# Reviewing a minibinder against a bacterial DNA methyltransferase

A tyrosine on a strand stands out at this site on a bacterial DNA methyltransferase. Around it lie an arginine, a loop with a glycine and a lysine, and a helix carrying an aspartate among hydrophobic residues.

Target sequence: MTKLYNLKRQKQTRRRLRRDRTKAEAILWSRLRNRQLGYKFRRQYGIGKYVVDFCCPSVKLVVELDGGIHNSPEQAIKDRRRQKFLEDLGLRVKRYLNKDVASNLDDVLKDLFKVCKDLSVGEE

Starting binder, a helical design of 91 residues: SARAYRERLREEVKRLMDAYMARVEKAHDAYHEAIARGASGRAIRRAKARFLRLAAIFAEKQERFIASVEDEGDTEGLERVIRQLEALLRQ

Backbone model:
Amino acid sequence: MTKLYNLKRQKQTRRRLRRDRTKAEAILWSRLRNRQLGYKFRRQYGIGKYVVDFCCPSVKLVVELDGGIHNSPEQAIKDRRRQKFLEDLGLRVKRYLNKDVASNLDDVLKDLFKVCKDLSVGEE
Amino acid sequence: SARAYRERLREEVKRLMDAYMARVEKAHDAYHEAIARGASGRAIRRAKARFLRLAAIFAEKQERFIASVEDEGDTEGLERVIRQLEALLRQ
């Protein structure tokens, strides 16, 4: 399966992997979809061989939800490779804890809007 | 049918985008291989620049494809993306 056409593949369920992540993703998407912050976000967006939780391509912003889980050395290597690929593309990566999305959503949205606005000014 | 034709176009875009992404990933690998072997700063900058050019083109085509999928009647958009990707892959 190629990551290029993530709109169809991102609708495949991943809910058995992480229940809390799925809930936080749904909560955040409910406020990002339909340009509610003034920017077009896409969810489960393909960037090379990686699928990111959300992306606003127009300002080169990636949003990742994080459970705060400690990683094995093997997972840490994979995370560094992923991060390097995204950074080499010029993408800004913002990470929010699942619990902050669930409990501090307005603060998360305010931060995201500011980041998008700052990136818009520097992007053209 | 129009729906069946659009689905064939979507499948063709996916195939072509996979082929182009393979070039982007090769360019990224080449950039990091240049770093690992201690290539000159100029060679490293050239490798990075090539990777970024290919990646920017891919990102543009991906967004055009997604927009055409979201507009179910945009068969012309799908055809245009196909022609553009075919031209890029011939280079």

Every structure and binding outcome here was predicted by computation, not measured. Each candidate made swaps in the current lead, the best binder up to that point, and swaps were carried forward only where stated.

## 1. Tyr31Ala and Glu63Val

Binder Tyr31, in helix 1, grazed target Asp88. Binder Glu63, in helix 2, lay against target Arg42, Tyr45 and Pro57, with a salt bridge to the arginine and a hydrogen bond to the tyrosine. The modelled interaction got far weaker, and no reliable pose emerged. Valine can make neither polar bond, a likely cause, although the alanine may have contributed.

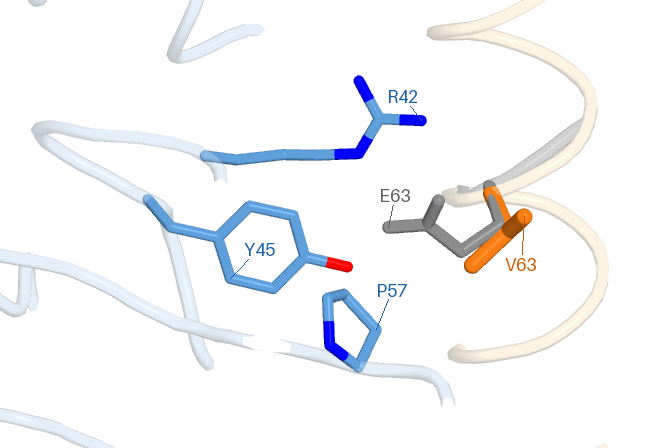
Glu63Val, with the old side chain in gray, the new one in orange, and target Arg42, Tyr45 and Pro57 in blue. The close-ups each come from a single predicted structure, whose polar contacts are dashed; a bond that most other predictions lack is treated as absent in the text.

## 2. Met17Leu and Gln62Trp

In the binder, Met17 of helix 1 had no lasting contact, while Gln62 of helix 2 hydrogen-bonded to target Tyr45 and the Gly46 backbone. These swaps were expected to hurt, and the binder could not be placed with confidence. Tryptophan may have been too bulky to preserve glutamine's bonds.

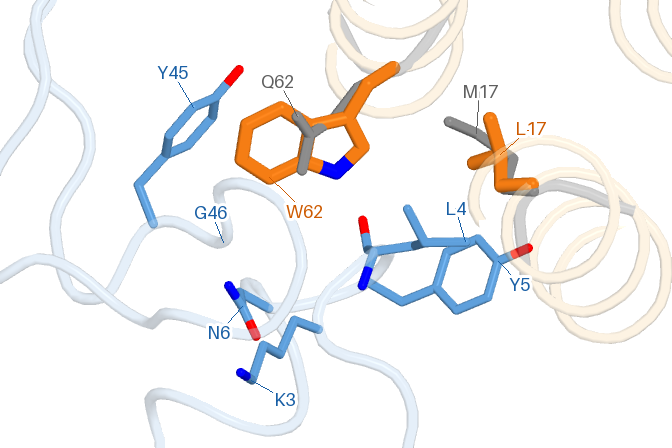
Gln62Trp and Met17Leu, with target Lys3 to Asn6, Tyr45 and Gly46.

## 3. Lys14Glu and Gln84Glu

Neither binder residue, Lys14 in helix 1 or Gln84 in helix 3, consistently reached the target. The modelled interaction stayed about the same. Binder Leu52 lost its packing against target Leu89, but both glutamates remained outside the interface, probably explaining why their charge mattered little.

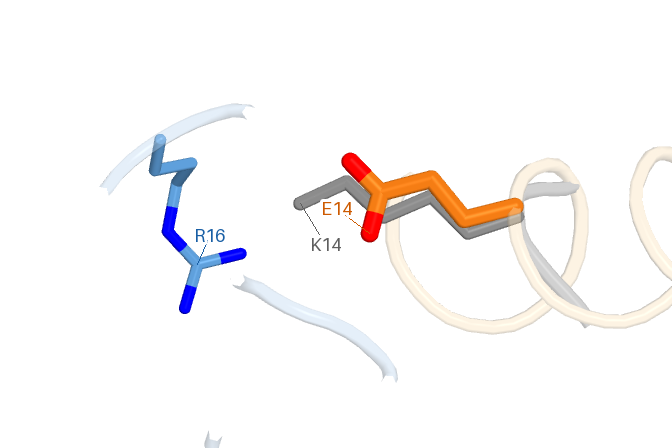
Lys14Glu, with target Arg16.

## 4. Lys14Met and Glu63Arg

Binder Lys14 had no regular partner, whereas Glu63 paired with target Arg42 and Tyr45. A weaker modelled interaction followed, with an uncertain pose. Placing a positive charge beside the target's arginine plausibly turned attraction into repulsion.

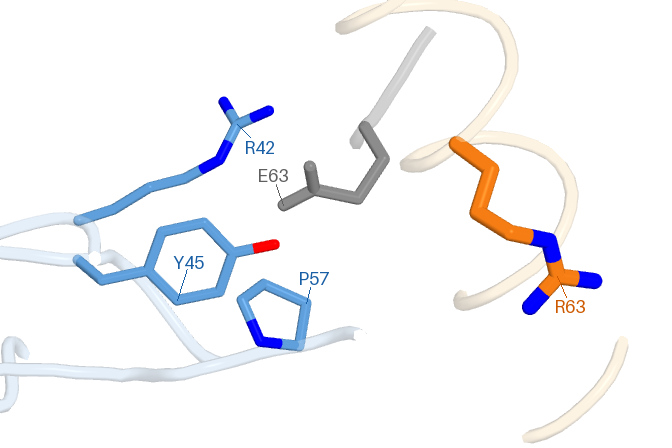
Glu63Arg, with target Arg42, Tyr45 and Pro57.

## 5. Met21Trp and Tyr31Trp

On binder helix 1, Met21 rested against target Gly48 and Tyr31 brushed target Asp88. The modelled interaction got stronger, and both swaps entered the current lead.

The pose shifted: binder Trp21 reached target Gly48 and Phe85, binder Trp31 settled against target Asp88, and binder Phe58 gained contact with target Gly48. The broad indole rings may have improved surface coverage, but neither swap could be credited alone.

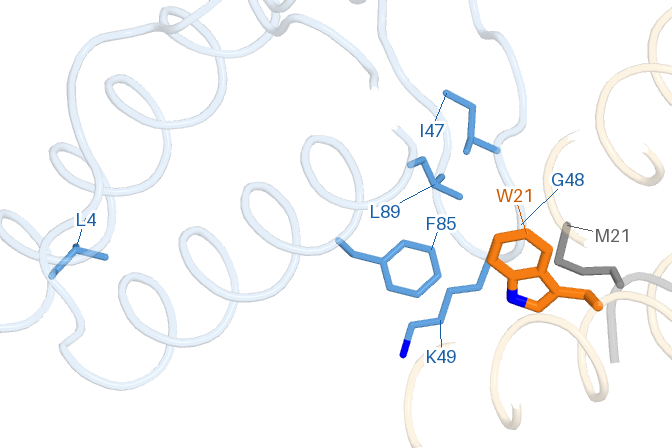
Met21Trp, with target residues including Ile47, Gly48, Lys49 and Phe85.

## 6. His28Phe and Phe51Trp

Binder His28, in helix 1, touched target Phe85 and hydrogen-bonded to Asp88. Binder Phe51, in helix 2, leaned on target Asp88 and Leu89. This pair was expected to hurt badly, and it gave no dependable pose. Phenylalanine cannot supply histidine's hydrogen bond, and tryptophan may have crowded the target helix.

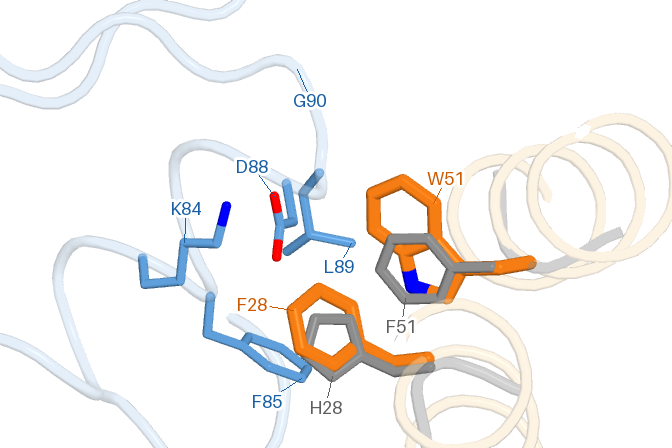
His28Phe and Phe51Trp, with target Lys84, Phe85, Asp88 and Leu89.

## 7. Glu70Tyr

Glu70, on binder helix 2, formed a salt bridge with target Arg42. With tyrosine there, the modelled interaction got weaker. The new ring found no steady partner, suggesting that the lost charge pair had been useful.

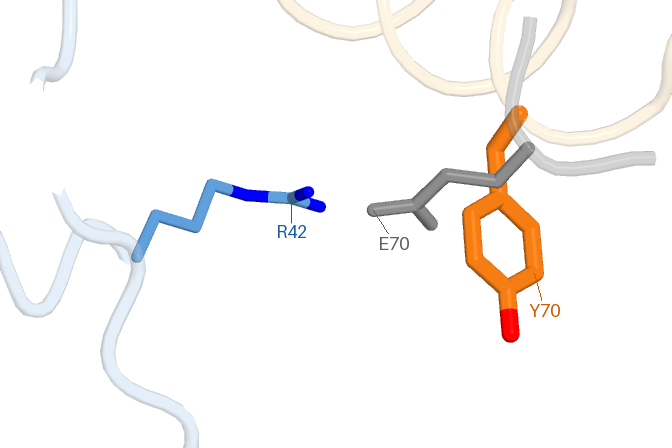
Glu70Tyr, with target Arg42.

## 8. His28Glu and Glu70Tyr

The binder's His28 and Glu70 bonded to target Asp88 and Arg42, respectively. Replacing both made the modelled interaction much weaker and left the pose unresolved. Beyond the missing salt bridge, a glutamate facing the target's aspartate probably added repulsion.

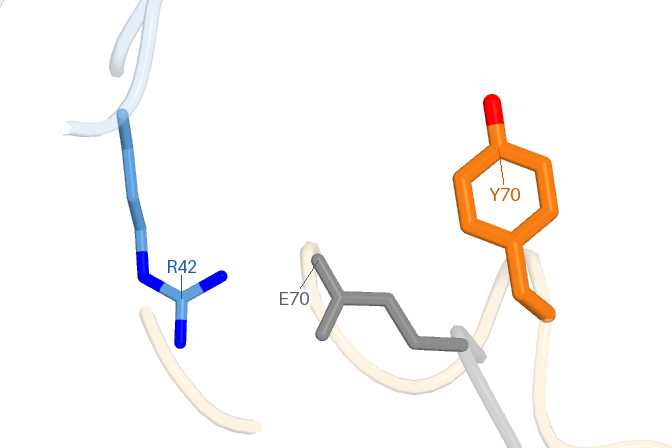
The Glu70Tyr swap, with target Arg42.

## 9. Glu25Val and Phe58Gln

Binder Glu25, in helix 1, skimmed target Lys49, and binder Phe58, in helix 2, covered target Gly48. The swaps were expected to help, and both joined the current lead. Neither new residue held a steady contact, although binder Glu63 gained packing against target Arg42. The contacts did not clearly explain the gain.

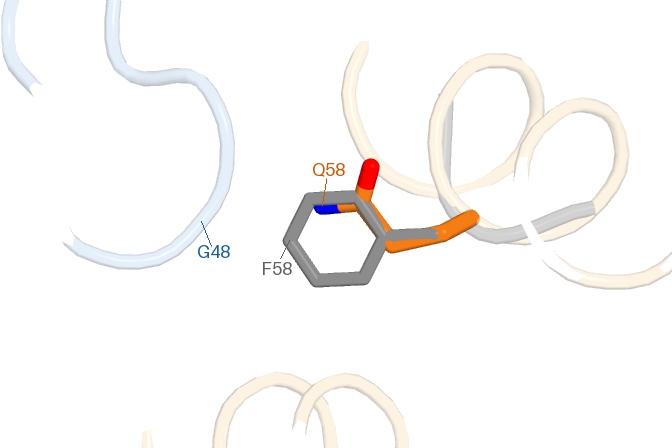
Phe58Gln, with target Gly48.

## 10. Asp18Glu

Asp18, on binder helix 1, had no persistent target contact. Lengthening it left the modelled interaction essentially unchanged. Glutamate kept the same charge and likewise found no partner.

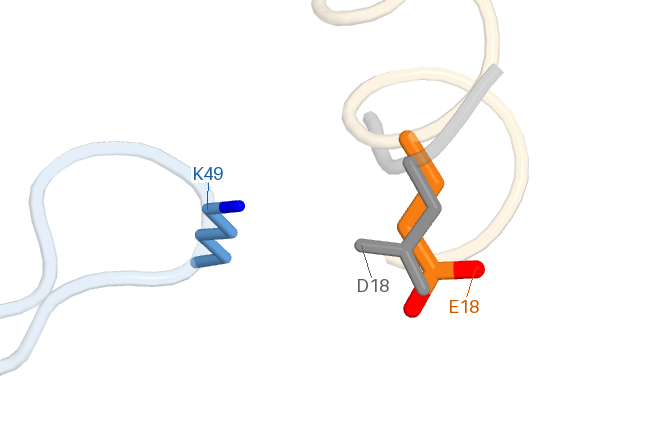
Asp18Glu, with target Lys49.

## 11. Ala55Gln and Gln62Leu

On binder helix 2, Ala55 just reached target Leu89, while Gln62 lay against target Tyr45 and bonded to the Gly46 backbone. The modelled interaction became far weaker, with no trustworthy placement. Leucine's side chain cannot hydrogen-bond, and the new glutamine may have lacked room.

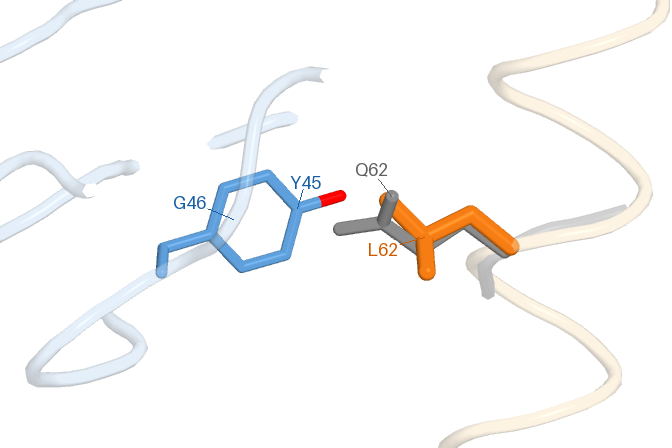
Gln62Leu, with target Tyr45 and Gly46.

## 12. Glu70Phe

This swap put a nonpolar ring in place of the binder glutamate paired with target Arg42. It was expected to hurt severely. Binder Phe70 made no lasting contact. Binder Leu52 lost packing against target Leu89, as did binder Glu63 against target Arg42 and Pro57, while binder Trp21 gained target Lys49 and Tyr50. The salt bridge may have helped seat helix 2.

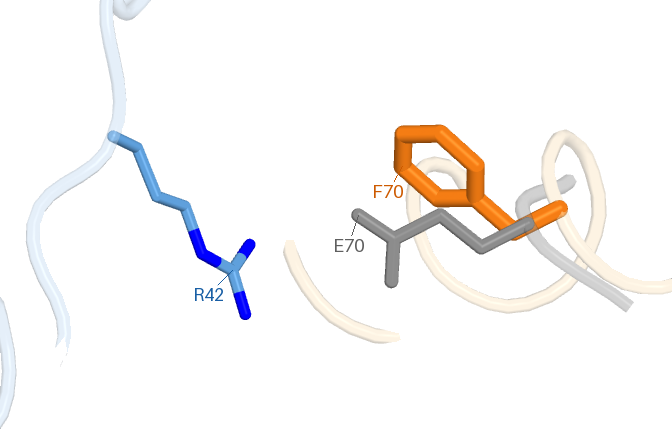
Glu70Phe, with target Arg42.

## 13. Leu52Met and Glu63Asp

On binder helix 2, Leu52 met target Leu89, and Glu63 engaged target Arg42, Tyr45 and Pro57. The modelled interaction weakened. Methionine kept the leucine's contact, and binder Trp21 gained target Lys49, but aspartate retained only the hydrogen bond to target Tyr45. It was probably too short for the salt bridge.

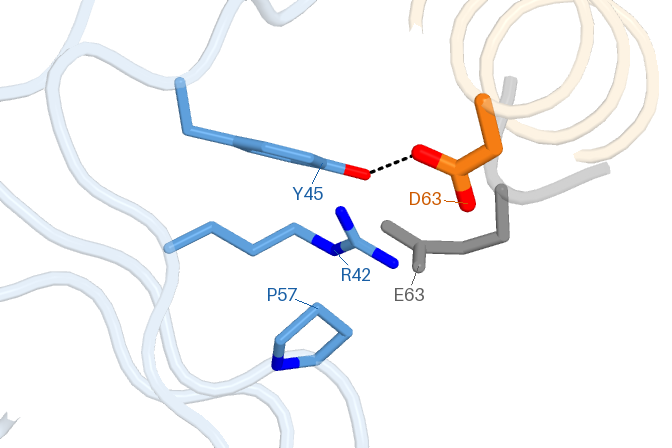
Glu63Asp, with target Arg42, Tyr45 and Pro57.

## 14. Leu52Trp

Binder Leu52 made a hydrophobic contact with target Leu89. Tryptophan there was expected to hurt greatly, and no convincing pose was found. Its rigid double ring likely did not fit against the target helix.

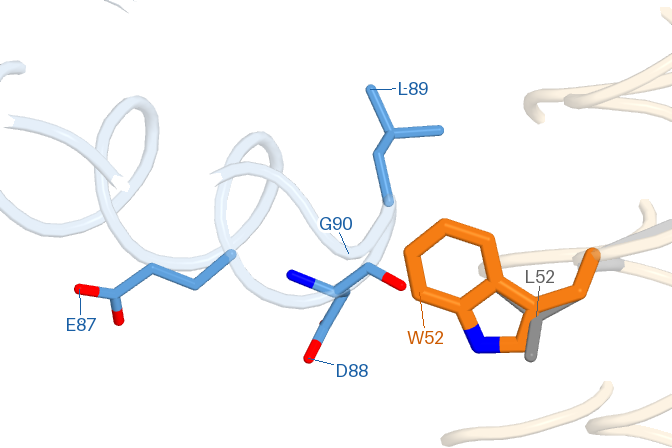
Leu52Trp, with target Glu87, Asp88, Leu89 and Gly90.

## 15. Phe51Tyr and Glu70Arg

Binder Phe51 sat against target Asp88 and Leu89, and binder Glu70 paired with target Arg42. The modelled interaction got much weaker, leaving the binder's position in doubt. Repulsion between arginines was a plausible cause, though burying the tyrosine hydroxyl could also have been costly.

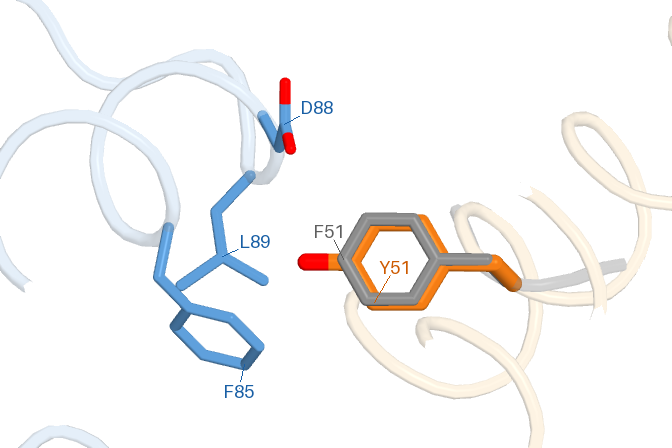
Phe51Tyr, with target Phe85, Asp88 and Leu89.

## 16. Leu52Met and Gln62Asn

Binder Leu52 touched target Leu89, while binder Gln62 met target Tyr45 and bonded to the Gly46 backbone. The combination was expected to hurt. Methionine only grazed target Asp88 and Leu89, asparagine bonded to target Tyr45 instead of the backbone, and binder Glu63 lost packing against target Arg42. The shorter amide may have lacked the necessary reach.

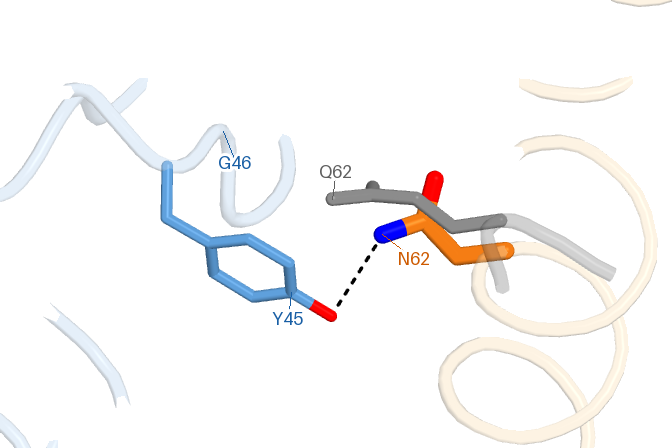
Gln62Asn, with target Tyr45 and Gly46.

## 17. Trp21Ala

Binder Trp21 spread across target Ile47, Gly48 and Phe85. With alanine, the modelled interaction got far stronger, and this candidate became the current lead.

Alanine scarcely reached target Gly48, but binder Val25, His32 and Ala55 gained packing against target Lys49, Lys84 and Leu89, respectively. Binder Glu63 lost packing against target Arg42 and Pro57 yet kept its salt bridge. Removing the ring probably let the helices settle more favorably, so the gain in candidate 5 may have owed more to Tyr31Trp.

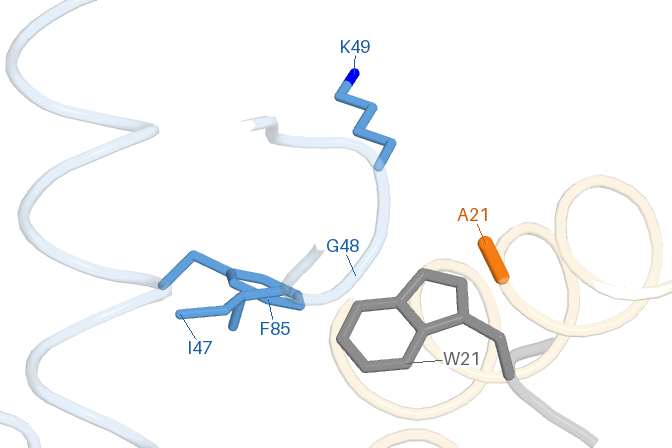
Trp21Ala, with target Ile47, Gly48, Lys49 and Phe85.

## 18. Ala21Gln and Gln62Val

Binder Ala21 lightly touched target Gly48, while binder Gln62 lay on target Tyr45 and Gly46, bonding to the latter's backbone. A far weaker modelled interaction resulted, without a credible pose. Valine's inability to make that bond was a likely reason, perhaps compounded by added bulk at binder position 21.

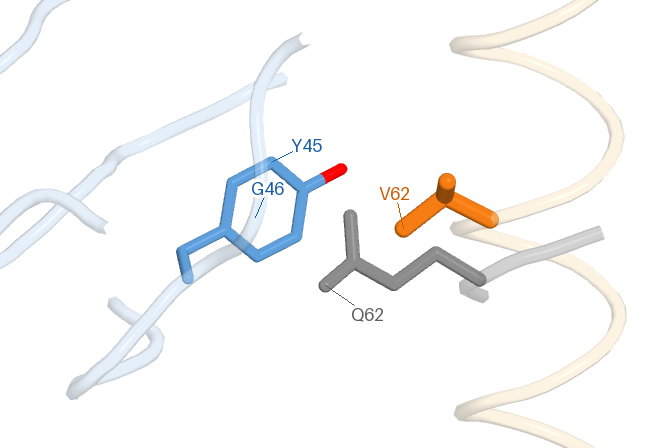
Gln62Val, with target Tyr45 and Gly46.

## 19. Ala21Leu and Gln62Asn

These swaps enlarged the binder alanine beside target Gly48 and shortened the glutamine bonded to target Gly46. They were expected to hurt substantially. Leucine packed against target Gly48 and Lys49, and asparagine again bonded to target Tyr45. Binder Val25 and Ala55 lost their packing, and binder Gln58 lost a hydrogen bond it had by then formed to the target's Gly48 backbone. Either swap may have unseated the helices.

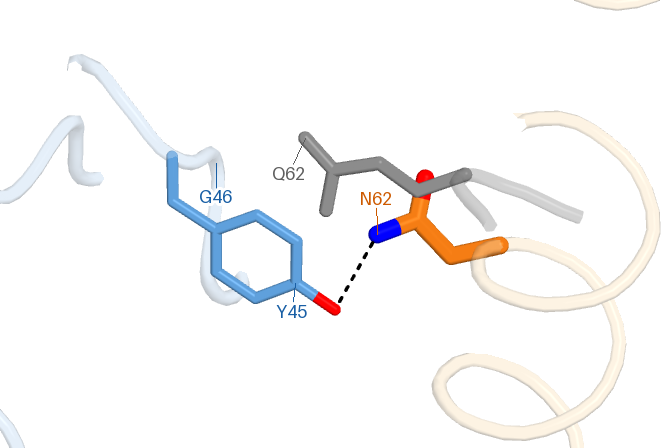
The Gln62Asn swap, with target Tyr45 and Gly46.

## The final design

Candidate 17 was the best overall, with a far stronger modelled interaction than the start. Its net swaps were Met21Ala, Glu25Val, Tyr31Trp and Phe58Gln.

Final sequence: SARAYRERLREEVKRLMDAYAARVVKAHDAWHEAIARGASGRAIRRAKARFLRLAAIQAEKQERFIASVEDEGDTEGLERVIRQLEALLRQ

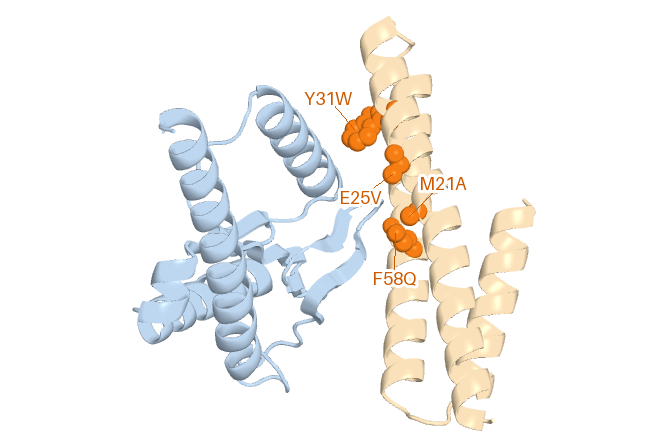
The whole final complex, with the target in pale blue, the binder in pale orange and side chains that differ from the start as orange spheres.

## What this target wants from a binder

Along the target's strands, the predictions favored polar side chains with enough reach: binder Glu63 and Glu70 for target Arg42, and binder Gln62 for target Tyr45 and the Gly46 backbone. Binder Ile66, never varied, added packing beside them. Of these positions, only 70 was changed alone, but every candidate that altered 62 or 63 fared worse.

Against the target helix, they favored hydrogen bonding to Asp88 from binder His28, joined by the unvaried His32, with Trp31 alongside. Binder Phe51, Leu52 and Ala55 gave target Leu89 hydrophobic cover. At the target loop, alanine was preferred to tryptophan at binder position 21, with Val25 and Gln58 supplying the contacts.

The predictions argued most directly against aromatic rings at binder position 70 and tryptophan at 21 or 52. Paired swaps also suggested avoiding positive charge facing target Arg42, negative charge facing target Asp88, and shorter or nonpolar side chains at binder positions 62 and 63.